A phenylalanine on one of the target's helices sits in the middle of the site considered here, surrounded by leucines, prolines and isoleucines. The target is a cyanobacterial protein containing a polymerase beta nucleotidyltransferase domain, and the binder is a 65-residue minibinder.

Target sequence: MQDKILTIAELRELSLQLLKKIPYLKMLVLFGSRATGNTNANSDWDFAVLCDEEKYNLYVQDHPLALFAIPGILGEIFKINSDNIDIIELNHCSELIAHFVARDGKVLYENQADEFEKFK

Starting binder: MEALALELIEKADPETARLLRMALKRYRGLKPRRASEEYGATYDYVREQFRKALAPLAEKYIYNQ

Backbone model:
Amino acid sequence: MQDKILTIAELRELSLQLLKKIPYLKMLVLFGSRATGNTNANSDWDFAVLCDEEKYNLYVQDHPLALFAIPGILGEIFKINSDNIDIIELNHCSELIAHFVARDGKVLYENQADEFEKFK
Amino acid sequence: MEALALELIEKADPETARLLRMALKRYRGLKPRRASEEYGATYDYVREQFRKALAPLAEKYIYNQ
């Protein structure tokens, strides 16, 4: 039905749980309409993830569907409908999409304090 | 590839089947995007990851009971 409306600050606080569930995650960024504020309760959630490729490649050996579990993990943590979540993987996206993420994105999680600044 | 995923959904444990349904939904959703280079690299990566996941799952649930 309707997703819960959360502030960026609330999303950042909830994102602290992510490393336990996605141990290869380096960065999570909200972009698109929810980051720019042009949204309603039914708008999609556009998230971009940056993964540690070496950790992911080891993790996926035991969890072959790891990439496809991310929408469910985010939906559970943020209390939003995972069917409305779209995930972009930043190591494997076009330069144009990376530009939109850098331009409009609001960082929710970084494993190192300057990860998003270096991405830009 | 969809046929294999559907067979795995029938044979796998409930949690794996749930993840396969989510993966198949995402795989199918990539097809109706505009034929746009903005999303082309993302499509290729997601397709490859889905394809790579099917082989070990088929080994476990179809070939090696």
């Amino acid at each position: 039905m309707q997703d819960k409306i959360l502030t960026i600050a609330e999303l950042r606080e909830l994102s602290l749980q992510l490393l336990k569930k996605i141990p290869y995650l380096k960065m999570l960024v909200l972009f698109g309409s929810r980051a720019t504020g042009n949204t309603n309760a039914n708008s999609d959630w556009d998230f971009a993830v940056l993964c540690d490729e070496e950790k992911y490649n080891l993790y996926v050996q035991d969890h072959p569907l790891a990439l496809f579990a991310i929408p469910g993990i985010l939906g559970e943590i943020f209390k939003i409908n995972s069917d409305n979540i779209d995930i972009i993987e930043l190591n494997h996206c076009s330069e144009l999409i990376a530009h939109f993420v850098a331009r409009d994105g609001k960082v929710l999680y970084e494993n190192q304090a300057d990860e998003f600044e270096k991405f830009k | 590839m969809e046929a294999l995923a559907l067979e795995l959904i029938e044979k796998a444990d409930p949690e794996t089947a749930r993840l396969l349904r989510m993966a198949l939904k995402r795989y199918r959703g990539l097809k109706p995007r505009r034929a746009s280079e903005e999303y082309g690299a993302t499509y290729d990566y997601v397709r490859e990851q889905f394809r790579k996941a099917l082989a070990p799952l088929a080994e476990k649930y179809i070939y090696n009971q």

That phenylalanine is F68. The binder meets it and its neighbors with its second and third helices, while the loop between them reaches target S94, L96 and I97. Each candidate makes one change to the working design, meaning the best so far. All structures, and all verdicts on binding, come from computation rather than measurement.

## Alanine 53

Is A53L harmful or helpful? Very harmful, by prediction. In the third helix, binder A53 lies against target P64 and L65, and with leucine there the binder has no reliable modelled placement. The likely reason is that the helix sits close enough to leave room for a methyl group but not a branched chain. Alanine stays.

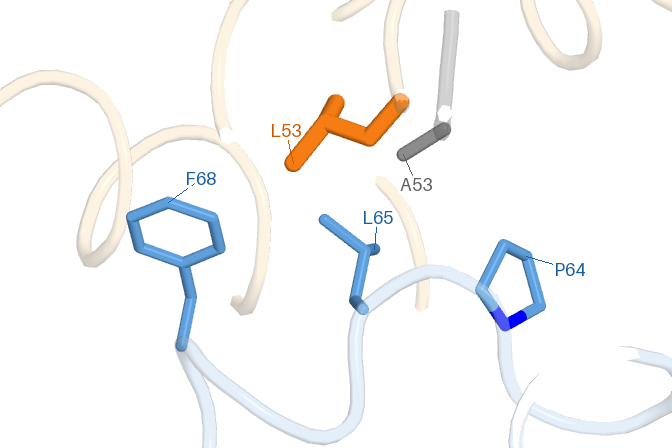
A53L beside target P64, L65 and F68, with the old side chain gray, the new one orange and target residues blue. Each close-up shows one of several predicted models, with close polar atoms joined by dashes; the description keeps to bonds found in a majority of the models.

## Glutamine 49

Is it true that the Q49F variant and the working design bind about equally? No, the variant is predicted to bind far worse. Binder Q49, in the third helix, hydrogen-bonds to target Y56 and touches L67 and F68. Phenylalanine cannot make that bond and is bulkier, and either could explain why no dependable complex emerges. Glutamine is kept.

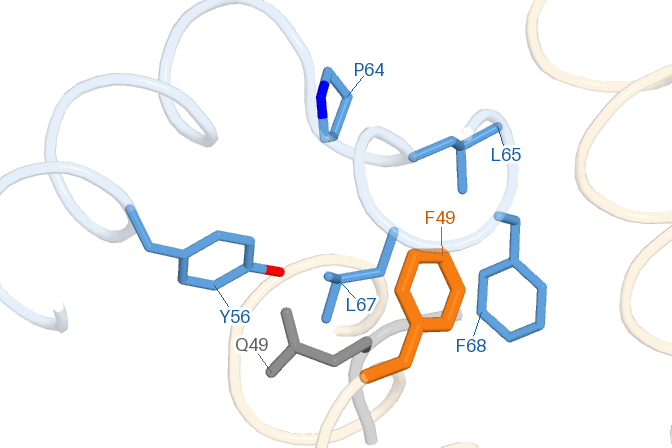
Q49F with target Y56, P64, L65, L67 and F68.

## Leucine 20

Suppose L20R were present: would this be a poorer binder? Yes, a much poorer one in the prediction. Binder L20, in the second helix, rests against target L65, whereas the arginine variant finds no convincing position on the target. A charge is probably unwelcome beside this nonpolar patch, so the change is dropped.

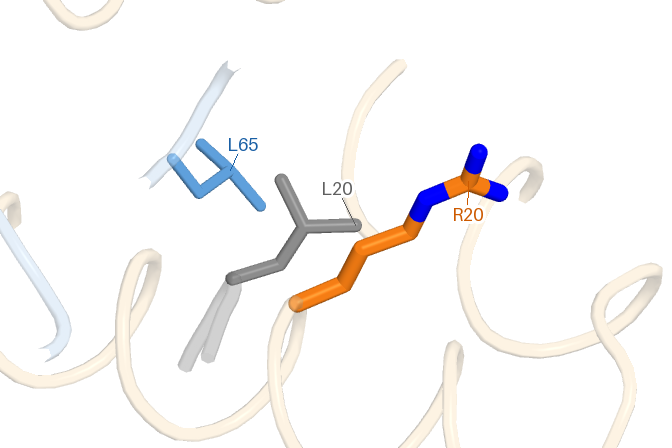
L20R next to target L65.

## Glutamate 37

Which word suits E37Q: beneficial, detrimental or neutral? Neutral, as computed. Neither side chain keeps a steady contact with the target from this spot in the binder's loop, so the charge appears dispensable. Binder T42 gains hydrogen bonding to the backbone of target H92, with no evident benefit. The working design stands.

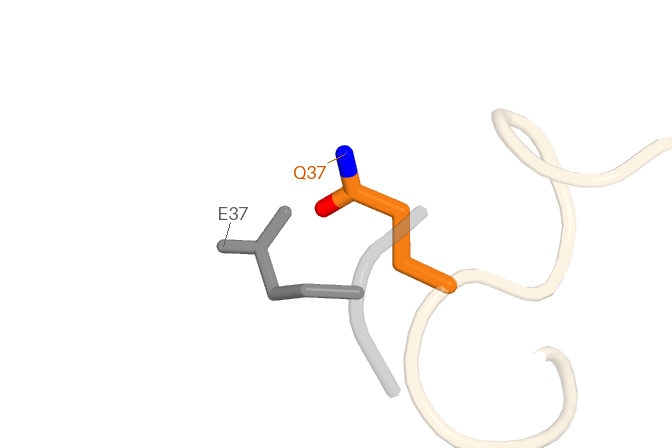
E37Q, with no target residue near enough to draw.

## Leucine 20 again

Does L20E hurt or help? It is predicted to hurt badly. The leucine's contact with target L65 gives way to a complex too uncertain to interpret. Since both charge signs fare poorly, the trouble seems to be the cost of keeping any charged group from water beside L65. Leucine remains.

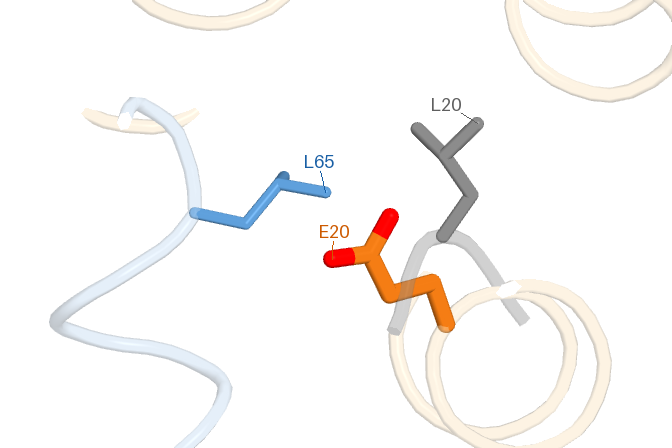
L20E near target L65, with the variant laid onto the earlier design's pose.

## Alanine 41

True or false: the A41P variant binds about as well as the working design? False; its predicted binding is far better. At the start of the third helix, binder A41 only grazes target H92 and S94, while proline settles against C93 and S94. Proline suits a helix's first turn, and its ring may both fill this space and stiffen the junction with the loop. Although binder R26 loses its side-chain packing with target I87, this candidate becomes the working design.

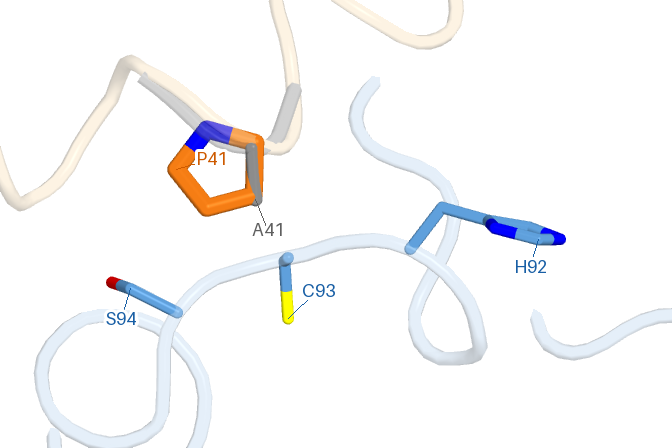
A41P with target H92, C93 and S94.

## Phenylalanine 50

Would F50E weaken the binder? Yes, severely, according to the prediction. In the third helix, binder F50 meets target F68 ring to ring. Glutamate still reaches F68, but binder R26 and Q49 lose touch with it, and R26 loses its hydrogen bond to the target's I87 backbone.

New salt bridges from binder R34 to target D44, D46 and D86 do not compensate. A charge in this nonpolar center probably shifts the whole fit, and F50 is retained.

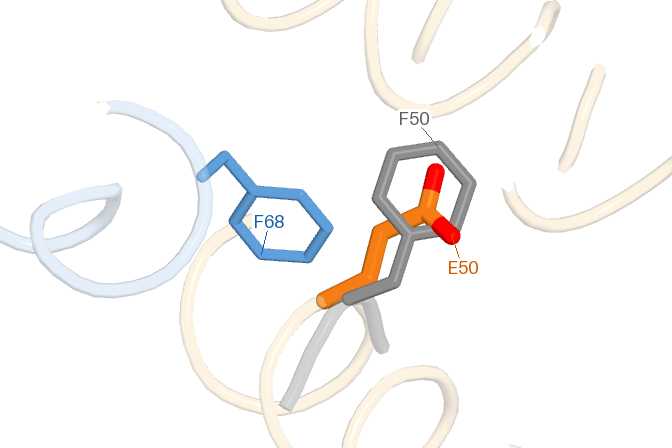
F50E against target F68.

## Glutamate 15

Is E15Y best called beneficial, detrimental or neutral? Detrimental, the computation says. Neither glutamate nor tyrosine has a lasting target contact from this position in the binder's second helix, so the contacts leave the loss unexplained. Glutamate often stabilizes the beginning of a helix, which might matter here. It stays.

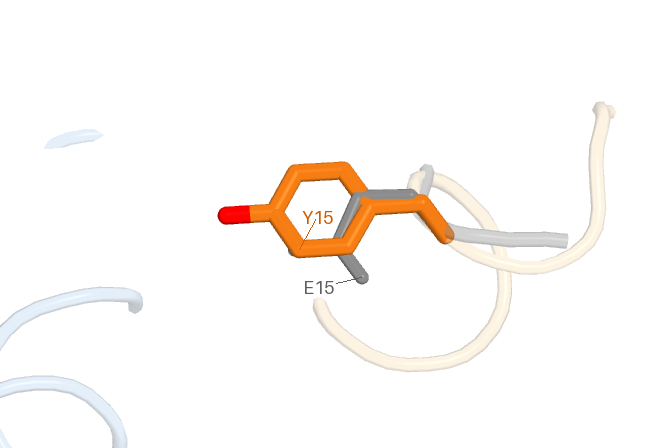
E15Y, with no target residue close enough to show.

## Alanine 23

Is A23M a help or a harm? A large harm, in the model. Binder A23, in the second helix, lies against target F68. Methionine touches F68 too, but binder R26 parts from that ring and binder A53 from target L65, while binder Y39 gains target I88. The longer chain seems to wedge the surfaces apart, so alanine is kept.

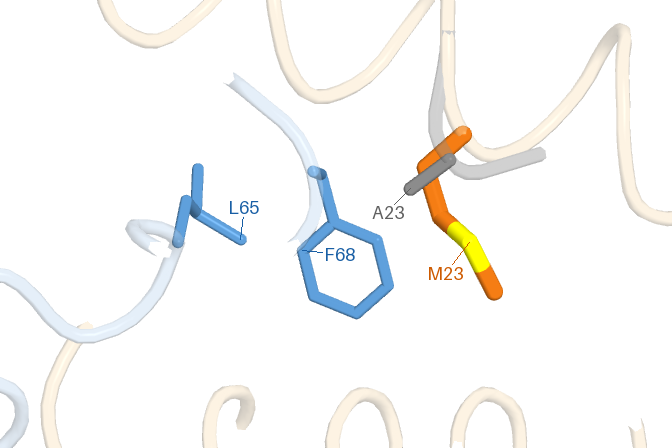
A23M with target L65 and F68.

## Proline 56

Do the P56E variant and the working design bind about equally? No, the variant is expected to bind better. Both side chains touch target P64 from the binder's third helix, and no new salt bridge appears, so the contacts do not account for the gain. Proline this far into a helix disrupts backbone hydrogen bonding, and removing it may be what helps. P56E joins A41P in the working design.

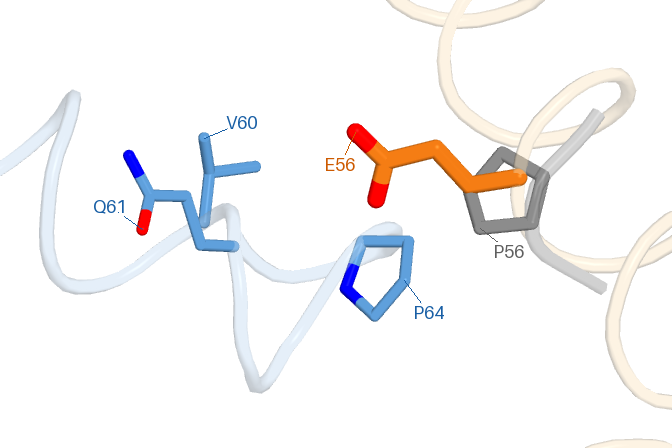
P56E near target V60, Q61 and P64.

## Methionine 22

With M22F in place, would binding suffer? Yes, the predicted drop is large. Binder M22, in the second helix, contacts target P71, as does the phenylalanine. However, binder R26 and Q49 leave target F68, and R26 moves its hydrogen bond from the target's I87 backbone to that of I85. Binder F50 picks up target L65.

A rigid ring apparently displaces the binder where flexible methionine adapts. The change is discarded.

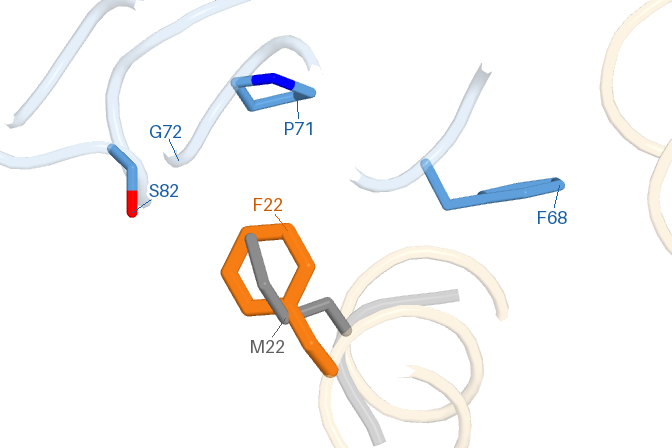
M22F with target F68, P71, G72 and S82.

## Alanine 23 again

Should A23I be called beneficial, detrimental or neutral? Strongly detrimental, by prediction. Isoleucine keeps the alanine's contact with target F68, but binder R26 loses that ring and again swaps the target's I87 backbone for I85. Binder P41 also leaves target C93, and new contacts from binder R33 to target D44 and D86 do not make up the loss.

With both flexible and branched replacements faring poorly, size looks like the constraint. A23 stays.

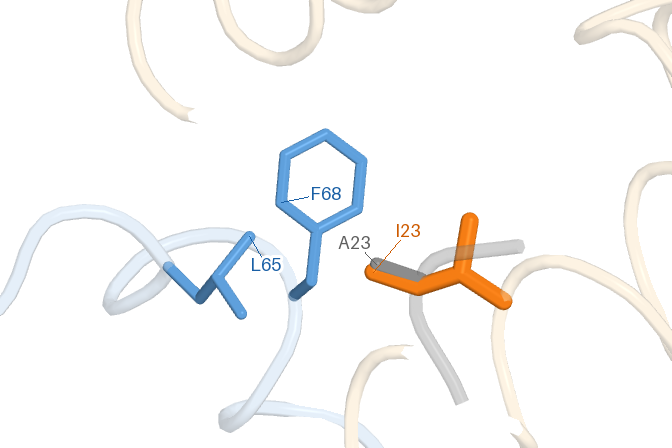
A23I beside target L65 and F68.

## Glutamate 38

Is E38A harmful or helpful? Neither, the prediction suggests. In the loop, binder E38 touches target L96 and I97 and hydrogen-bonds to S94 through its own backbone. Alanine gives up L96 but keeps the bond and the I97 contact. The backbone seems to matter more than the side chain, and with nothing gained, E38 remains.

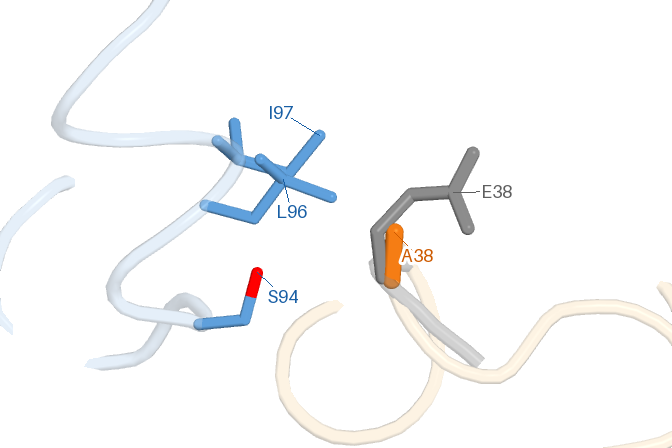
E38A with target S94, L96 and I97.

## Proline 41

True or false: the P41V variant matches the working design? False; its computed binding is worse. Proline lies against target C93 and S94, whereas valine contacts H92 and C93, and binder T42 gains a hydrogen bond to the H92 backbone. Valine offers similar nonpolar bulk, so proline's advantage over both it and alanine plausibly comes from the ring's shape and backbone restraint. Proline is retained.

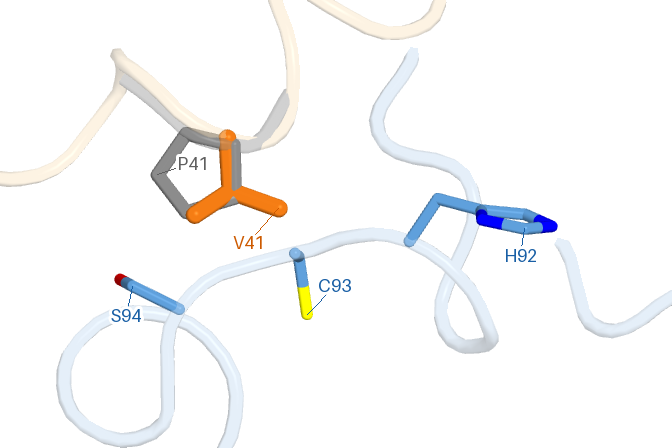
P41V with target H92, C93 and S94.

## Proline 32

Suppose the binder carried P32A: would it bind more poorly? No, it is predicted to bind better. This position, late in the second helix, has no steady target contact with either residue. Elsewhere, binder R26 regains its packing with target I87 and forms a salt bridge with E89, while binder T42 leaves target I88 and binder Q49 leaves F68.

Alanine may let the helix settle in a way that positions R26 better, though the link is indirect. P32A is carried forward alongside A41P and P56E.

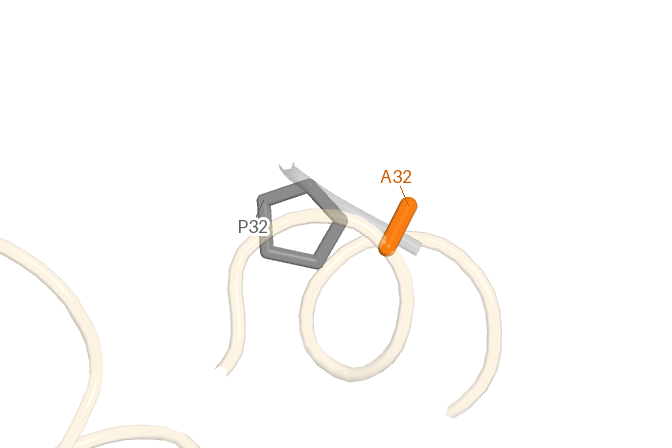
P32A, with no target residue within drawing range.

## Lysine 52

Beneficial, detrimental or neutral: which describes K52A? Neutral, in the model. Binder position 52 is in the third helix, right beside A53, yet neither lysine nor alanine engages the target consistently. The lysine probably faces solvent, where its length and charge count for little. The working design is unchanged.

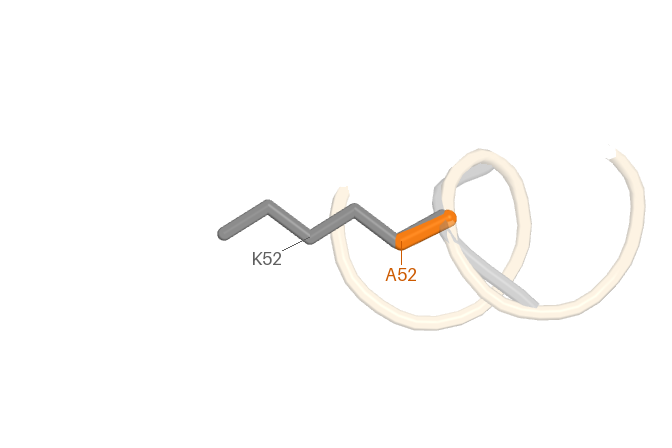
K52A, with no target residue near enough to appear.

## Glutamate 56

Does E56M harm or help? Neither, as far as the prediction goes. Methionine preserves the glutamate's contact with target P64 and also reaches Q61, to no clear advantage. That charged and nonpolar chains do equally well supports the idea that the earlier gain here came from removing proline. E56 stays.

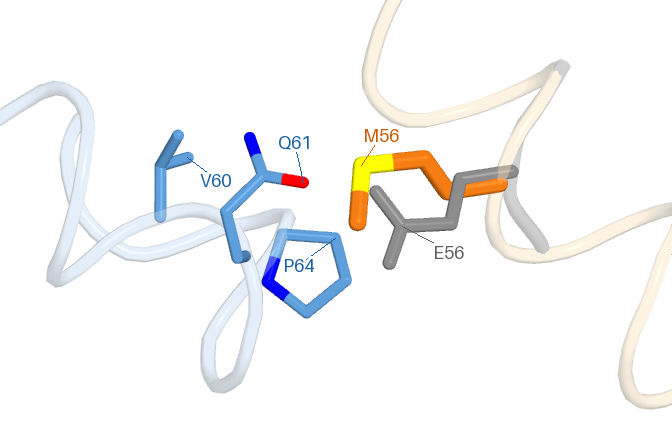
E56M near target V60, Q61 and P64.

## Leucine 20 once more

Is it true that the L20A variant and the working design bind about equally? Yes, they are predicted to be about equal. Alanine only brushes target L65, where leucine makes full contact. That packing therefore seems dispensable, and the earlier losses with arginine and glutamate more likely reflect the charge they introduced. Leucine is kept.

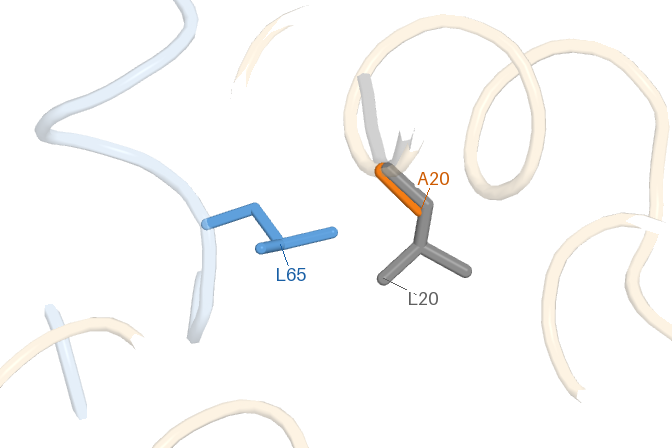
L20A next to target L65.

## What does this target want from a binder?

The best design overall carries P32A, A41P and P56E. It is predicted to bind far better than the starting binder, with a confidently modelled interface.

Final binder: MEALALELIEKADPETARLLRMALKRYRGLKARRASEEYGPTYDYVREQFRKALAELAEKYIYNQ

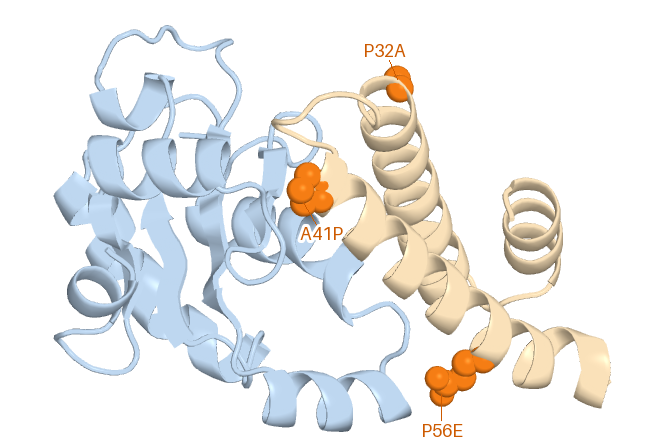
The whole final complex, with the target pale blue, the binder pale orange and the side chains that differ from the start as orange spheres.

The predictions favor a close, nonpolar fit around target F68, L65 and P64. Binder A23 and A53 should stay small, F50 aromatic and position 20 uncharged, with either leucine or alanine. Flexible M22 suits target P71. Binder L19, Y39, Y45, V46 and L57 supply further packing, though none was varied.

Around that center, the predictions favor binder Q49 bonding to target Y56, and R26 touching F68, bonding to the I87 backbone and pairing with E89. Those R26 contacts with F68 and I87 are disturbed in several of the poorest candidates. Binder K25 pairs with target D83, and the backbone at binder position 38 holds target S94.

Proline is favored at binder position 41, against target C93 and S94, but replacing it is favored at 32 and 56. Binder positions 37, 38 and 52 tolerate the changes tried, while 15 prefers glutamate to tyrosine. The things to avoid are extra bulk at 23 and 53, phenylalanine at 22 and 49, and charge at 20 or 50, even when new salt bridges appear elsewhere.